The target is a DUF1499 domain-containing protein from Verrucomicrobiota.

Target sequence: MSQTLEPCPNSPNCVSSQSRDPSHQIQPVRFSIASEKAWNTWKELIQAQRNLVTFDADRFHLKATFATPIFRFKDQVTCLLDQESRIIHVRSASNLGYWDLGVNRRRIEHLRSAFDQEIKIQHAH

Starting antibody Fv, with heavy chain (HC) and light chain (LC) each numbered sequentially: VH: QVQLVQSGAEVKKPGASVKVSCKASGYTFTDYFIHWVRQAPGQGLEWVGWIDPFINNTFYAQKFRGRVTMTRDTSISTAYMELSRLRSDDTAVYYCARGPEEDGAELFAYWGRGTLVTVSS VL: QAVLTQPPSVSGAPGQRVTISCTGSSSNNFGEVSVHWYQQLPGTAPKLLIYGDNIRHSGVPDRFSGSKSGTSASLAITGLQAEDEADYYCQSIDHSLRAHVFGGGTQLTVL

Co-folded model of the target and the binder:
Amino acid sequence: MSQTLEPCPNSPNCVSSQSRDPSHQIQPVRFSIASEKAWNTWKELIQAQRNLVTFDADRFHLKATFATPIFRFKDQVTCLLDQESRIIHVRSASNLGYWDLGVNRRRIEHLRSAFDQEIKIQHAH
Amino acid sequence: QVQLVQSGAEVKKPGASVKVSCKASGYTFTDYFIHWVRQAPGQGLEWVGWIDPFINNTFYAQKFRGRVTMTRDTSISTAYMELSRLRSDDTAVYYCARGPEEDGAELFAYWGRGTLVTVSS
Amino acid sequence: QAVLTQPPSVSGAPGQRVTISCTGSSSNNFGEVSVHWYQQLPGTAPKLLIYGDNIRHSGVPDRFSGSKSGTSASLAITGLQAEDEADYYCQSIDHSLRAHVFGGGTQLTVL
Repeated sequence: MSQTLEPCPNSPNCVSSQSRDPSHQIQPVRFSIASEKAWNTWKELIQAQRNLVTFDADRFHLKATFATPIFRFKDQVTCLLDQESRIIHVRSASNLGYWDLGVNRRRIEHLRSAFDQEIKIQHAH
Repeated sequence: QVQLVQSGAEVKKPGASVKVSCKASGYTFTDYFIHWVRQAPGQGLEWVGWIDPFINNTFYAQKFRGRVTMTRDTSISTAYMELSRLRSDDTAVYYCARGPEEDGAELFAYWGRGTLVTVSS
Repeated sequence: QAVLTQPPSVSGAPGQRVTISCTGSSSNNFGEVSVHWYQQLPGTAPKLLIYGDNIRHSGVPDRFSGSKSGTSASLAITGLQAEDEADYYCQSIDHSLRAHVFGGGTQLTVL
């Protein structure tokens, strides 16, 4: 079972929480609640997104593809649950072109913000 | 309806700086990039850069790097573009723009009326 | 820097059809990017007409249409009207420049 996500290519259309290169680096999803609950919350947030085309997940891995009906770009999100560290590692990358217009970074940051808010709501109840 | 309301015209001397504002309404300000596009008199359109107001991330066309700064104030739904070390060939109308609902990054569906910046001695 | 090439001007009589071409550069491969079209009336901001090569923006009459083939894109206007007199710009992404790029603009005159 792999503990790592595929590395980012040299192009500026990929972000990863496992990258040490600042131009590709983003924060992982960190949580203090039970890993199963965090993972289920994360899966549900991704499944609720506009422009989701495919979604496949198991206990530790997730792969989702995003596309818009207007443009030919497809962006792939891959995630890895690290139960020991209570982290969800994330990678978002475009499958075509060189420049992604900043959209891969924005997607992950938006999802992470939504996760943090959803966990706060669940904790308050 | 989406509106982008820009600050008024500016007259500057060479070497000065200018800061243009763009106040957004009719949508959630942080959900979409704000682009800046300029047009010199009698000339075509030229993209300057964008700001992602959600994470305060910016990207500038190579020609403007080192002279342009894009910022925002999310509490008043306002984006700013500051251009420094002005030259006479920076005289232009400066537009802010937002993409359509389907894609905020590749194209420009909503435009401000523009802000004329005149640089003269 | 105008990376996309447009004719500087075109003209037509009311009721006729005109086309405006937009040709990519060596650094701009239209095969991987979409082309968008804007109308700019005198003294006003640009207005989105066509996006994604051939999709009309809301409120744009169906006499405006777009197409793309190879490294060239085209805006067609049928049933030409006096209010169509304006400047028209094409726009796309340039991945190598990491920029949005516009054509130089085409001035349409209705005679």

Every structure and binding outcome described here is computationally predicted, not measured.

The first mutant carries arginine in place of HC Glu101, in CDR-H3, and its predicted affinity is much lower than that of the starting antibody, which remains the working design. The glutamate only grazes target Arg50, and with arginine the complex cannot be modelled reliably. So marginal a contact does not explain the loss.

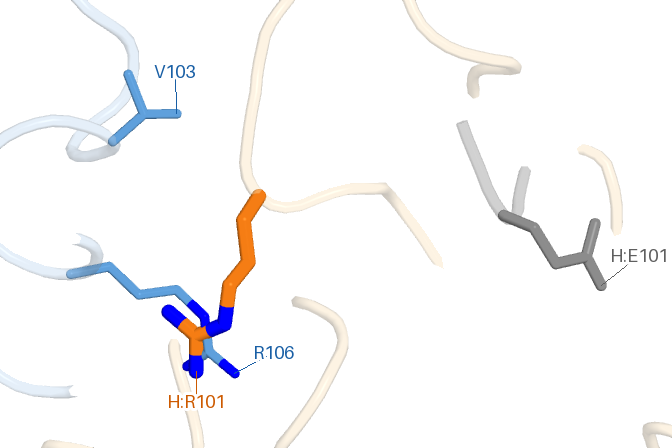
Arginine in place of HC Glu101, overlaid on the earlier pose near target Val103 and Arg106, with the old side chain gray, the new one orange and target residues blue. Here and below, any dashes link polar atoms that lie close in one sampled model; a bond that most other predictions lack is treated as absent in the text.

With isoleucine in place of HC Gly104, also in CDR-H3, predicted affinity is higher. Glycine has no stable contact with the target, whereas isoleucine rests against target Arg106, whose long side chain offers nonpolar surface as well as charge. Elsewhere, HC Trp50 and LC His100 gain contact with target Trp99, while HC Phe33, Trp50 and Phe54 part from target Arg106, Gly102 and Ser113, respectively. The new packing presumably outweighs these losses, and the swap enters the working design.

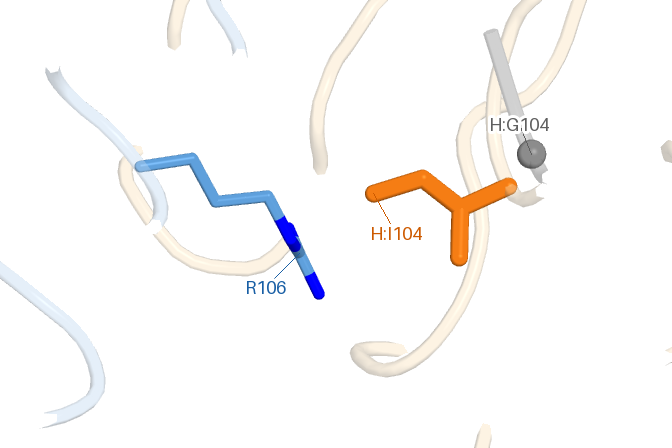
Isoleucine in place of HC Gly104, with target Arg106.

Lysine in place of HC Glu101 gives a much lower predicted affinity and is not kept. As with arginine, no dependable binding geometry emerges, and the glutamate's faint contact with target Arg50 leaves the result unexplained.

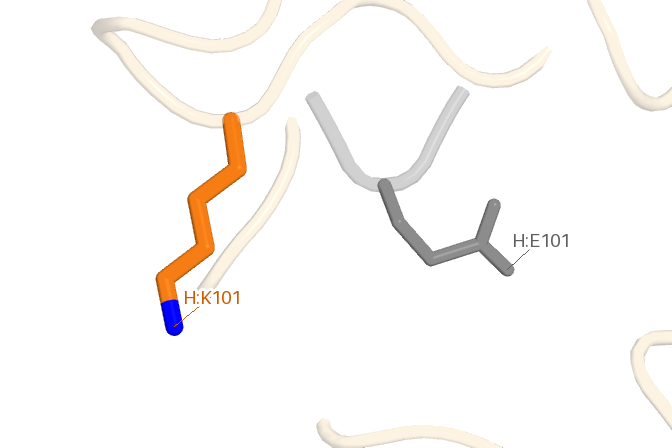
Lysine in place of HC Glu101, overlaid on the earlier pose, with no target residue near enough to draw.

The next mutant has asparagine in place of LC His100, in CDR-L3, and predicted affinity is far lower. The histidine ring lies against target Trp99, but the smaller amide finds no lasting partner. HC Trp50 also loses that tryptophan, although HC Phe33 and Phe54 regain target Arg106 and Ser113. Enclosing the large indole ring seems to matter more than these recovered contacts, and histidine stays.

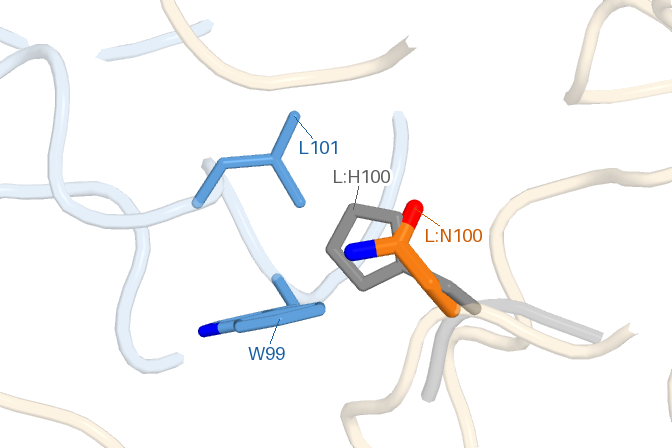
Asparagine in place of LC His100, with target Trp99 and Leu101.

Predicted affinity is higher with proline in place of LC Arg98, in the same loop. Arginine touches target Pro12 and Trp99, while proline keeps only the tryptophan. Nearby, LC His95 loses its contact with target Gly97 and its hydrogen bond to the backbone of target Tyr98. Added contact therefore cannot explain the gain; proline may instead restrain the loop in a shape that suits the target. The working design now carries LC Pro98 alongside HC Ile104.

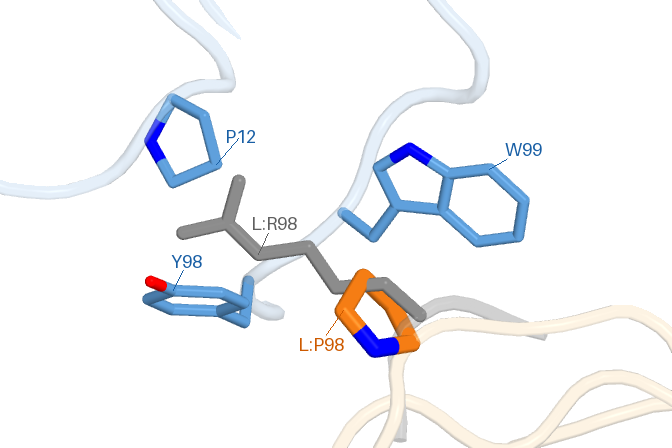
Proline in place of LC Arg98, with target Pro12, Tyr98 and Trp99.

In CDR-L1, asparagine in place of LC Ser34 leaves predicted affinity about the same. Both small polar residues form a hydrogen bond to the backbone of target Ile70, which probably makes them interchangeable. A new hydrogen bond from the backbone of LC Gly31 to target Arg72 brings no evident benefit, and serine is retained.

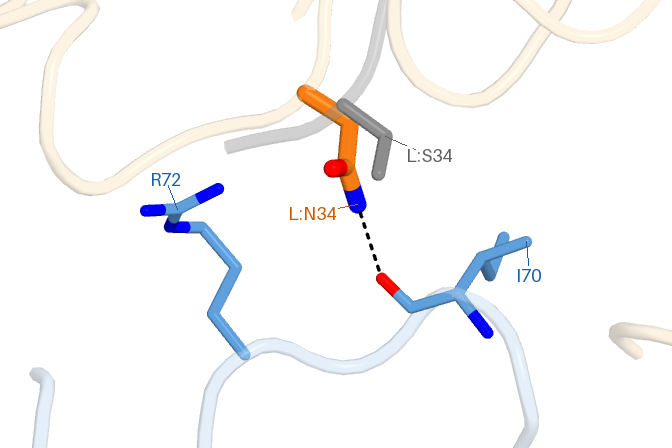
Asparagine in place of LC Ser34, with target Ile70 and Arg72.

With histidine in place of HC Thr30, in CDR-H1, predicted affinity is essentially unchanged. This position hydrogen-bonds to target Arg106 through its backbone, which either residue can supply. LC His95 recovers its bond to the backbone of target Tyr98, but the swap is not carried forward.

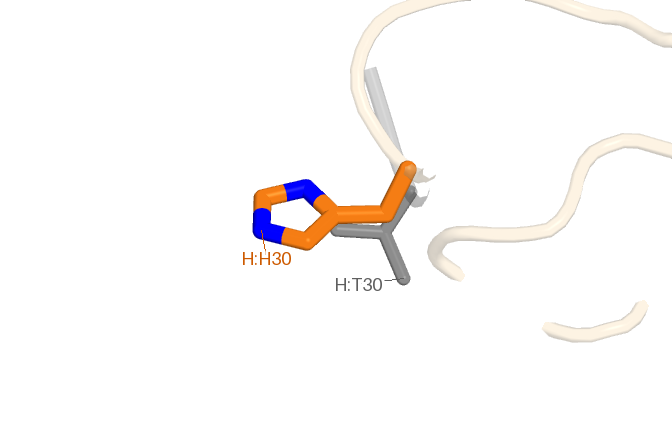
Histidine in place of HC Thr30, with no target residue near enough to draw.

The mutant with lysine in place of LC Pro98 has lower predicted affinity. Lysine still lies against target Trp99, although HC Ile55 loses contact with target Arg106. Since the local contact survives, the result fits the idea that proline contributes rigidity, which a flexible lysine cannot. Proline remains.

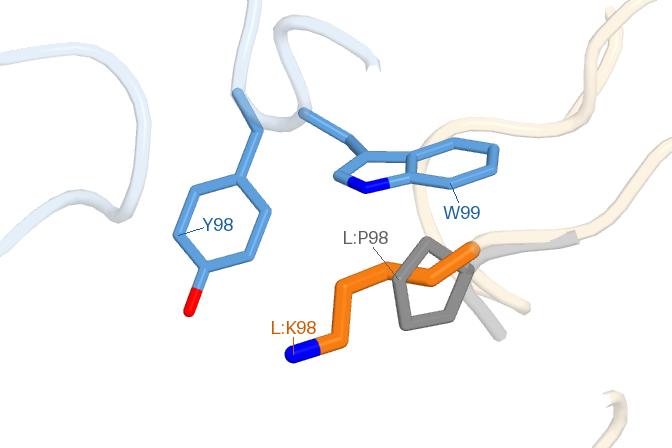
Lysine in place of LC Pro98, with target Tyr98 and Trp99.

Aspartate in place of LC Tyr51, a framework residue, lowers predicted affinity and is set aside. Tyrosine packs against target Ile70, which aspartate scarcely reaches, and a short, charged side chain is probably a poor partner for that hydrocarbon surface. HC Ile55 also parts from target Arg106, and contacts gained by HC Trp50 and LC His95 do not compensate.

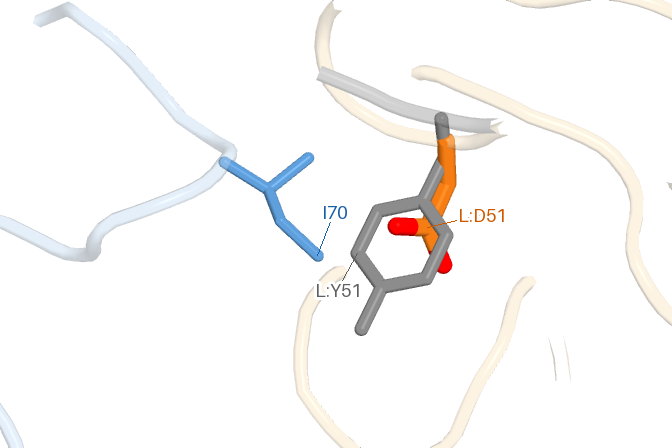
Aspartate in place of LC Tyr51, with target Ile70.

For proline in place of HC Phe59, in CDR-H2, predicted affinity is much lower. The phenyl ring sits against target Trp99, whereas proline makes no consistent contact. HC Phe33 regains target Arg106, but HC Ile55 loses it, and LC Ser34 loses its bond to the backbone of target Ile70. Removing an aromatic partner of the tryptophan is the likely cause, perhaps compounded by backbone strain. The working design keeps phenylalanine.

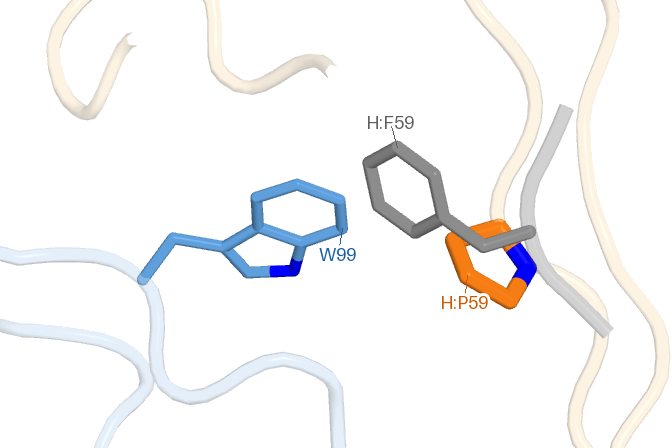
Proline in place of HC Phe59, with target Trp99.

Predicted affinity is lower with valine in place of LC Tyr51. Valine still meets target Ile70, where HC Glu102 takes over a contact from HC Asp103, and HC Ile55 again loses target Arg106. Taken with the aspartate mutant, this suggests that hydrophobicity alone cannot replace the reach and broad face of tyrosine, which is retained.

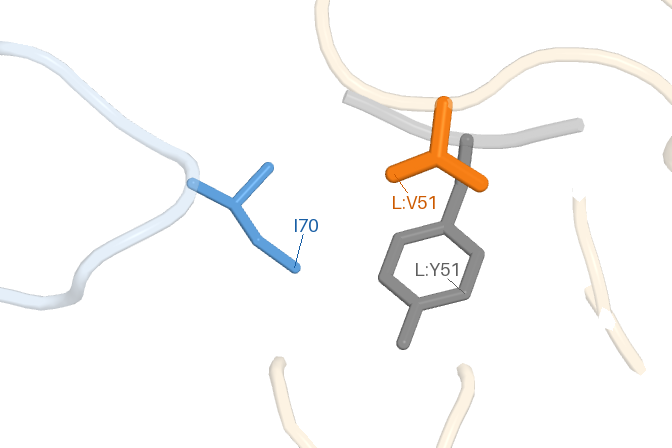
Valine in place of LC Tyr51, with target Ile70.

Leucine in place of LC Pro98 yields a lower predicted affinity. Leucine keeps proline's contact with target Trp99 and adds target Tyr98. LC His95 regains target Gly97 and Tyr98, and HC Trp50 regains target Gly102, while HC Ile55 loses target Arg106. Broader contact does not help here, again suggesting that loop shape matters more, and proline stays.

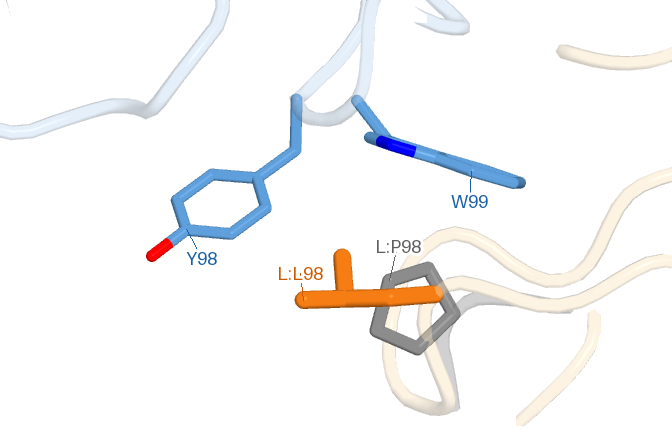
Leucine in place of LC Pro98, with target Tyr98 and Trp99.

With methionine in place of HC Glu101, predicted affinity is lower, and the swap is dropped. The glancing contact with target Arg50 gives way to no stable contact. HC Ile55 and Ile104 lose target Arg106 and HC Asp103 loses target Ile70, while HC Phe33 and Trp50 pick up target Arg106 and Gly102. The effect may be indirect, through the way CDR-H3 sits in this particular design.

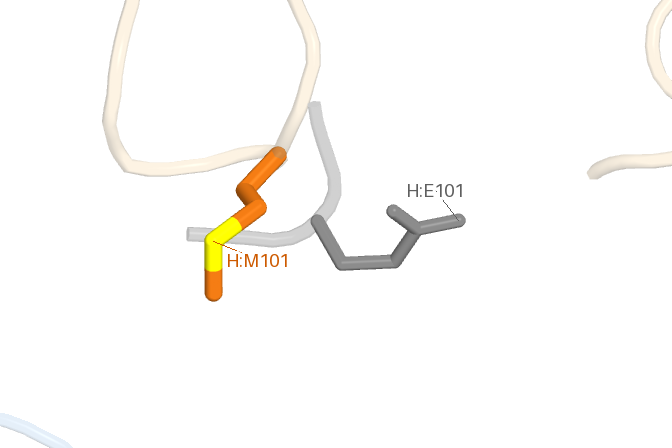
Methionine in place of HC Glu101, with no target residue near enough to draw.

Tyrosine in place of HC Phe33, in CDR-H1, gives higher predicted affinity. Phenylalanine only brushes target Leu101 and Arg106, but tyrosine forms a hydrogen bond to the backbone of target Leu101. The added hydroxyl plausibly anchors a ring that was contributing little, without disturbing other contacts. This swap joins the working design.

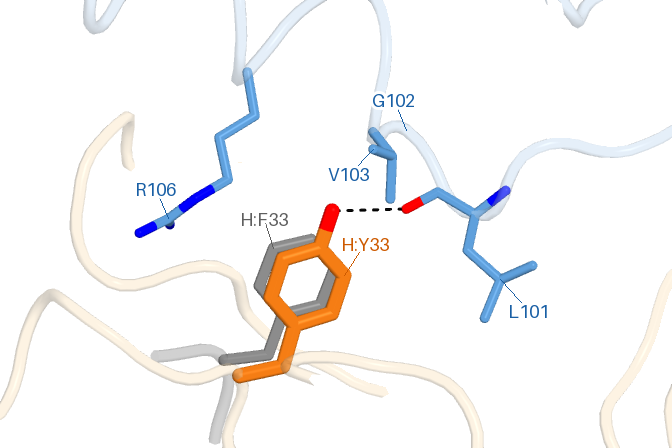
Tyrosine in place of HC Phe33, with target Leu101, Gly102, Val103 and Arg106.

In this updated background, lysine in place of HC Glu101 leaves predicted affinity about the same and is not adopted. Glutamate now has no persistent target contact, while the lysine's backbone hydrogen-bonds to target Arg50. HC Glu106 gains contact with target Phe71, and LC Asp53 loses its salt bridge to target Arg72. The same swap is very costly before LC Pro98 and HC Tyr33 are present, so its effect apparently depends on context, though neither residue can be singled out as the reason.

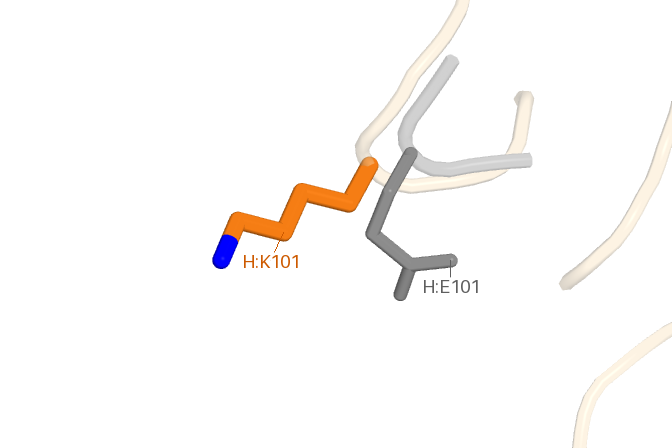
Lysine in place of HC Glu101, with no target residue near enough to draw.

The best design overall combines isoleucine in place of HC Gly104, proline in place of LC Arg98 and tyrosine in place of HC Phe33. Its predicted affinity is much higher than that of the starting antibody, and its interface is modelled with confidence.

Final sequence: VH: QVQLVQSGAEVKKPGASVKVSCKASGYTFTDYYIHWVRQAPGQGLEWVGWIDPFINNTFYAQKFRGRVTMTRDTSISTAYMELSRLRSDDTAVYYCARGPEEDIAELFAYWGRGTLVTVSS VL: QAVLTQPPSVSGAPGQRVTISCTGSSSNNFGEVSVHWYQQLPGTAPKLLIYGDNIRHSGVPDRFSGSKSGTSASLAITGLQAEDEADYYCQSIDHSLPAHVFGGGTQLTVL

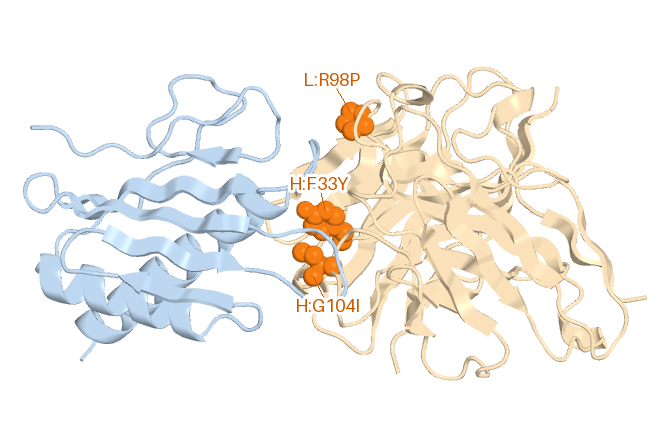
The whole final complex, with the target pale blue, the binder pale orange and the side chains that differ from the start as orange spheres.

The predictions favor a binder that surrounds target Trp99 and Leu101 with rings and nonpolar side chains. HC Trp47, Trp50, Phe59 and Ala105 and LC Ile93, His95, Pro98 and His100 provide this enclosure, while HC Tyr33 and LC His95 add hydrogen bonds to the backbone of that target loop. On the adjoining helix, target Arg106 is favorably met by both charge and packing: a salt bridge from HC Asp52, a backbone hydrogen bond from HC Thr30, and the hydrophobic surfaces of HC Phe54, Ile55 and Ile104. Target Ile70 is best served, among the residues tried, by the aromatic LC Tyr51, while LC Asp53 pairs with target Arg72, although LC Lys68 puts a like charge nearby.

The predictions disfavor removing the aromatic rings of HC Phe59 or LC His100, shrinking LC Tyr51, or exchanging LC Pro98 for a longer, more flexible residue, even one that touches more of the target. HC Thr30 and LC Ser34 tolerate the swaps tried, which preserve their hydrogen bonds. HC Glu101 is best left alone: it has little direct contact, yet no replacement tried raises predicted affinity.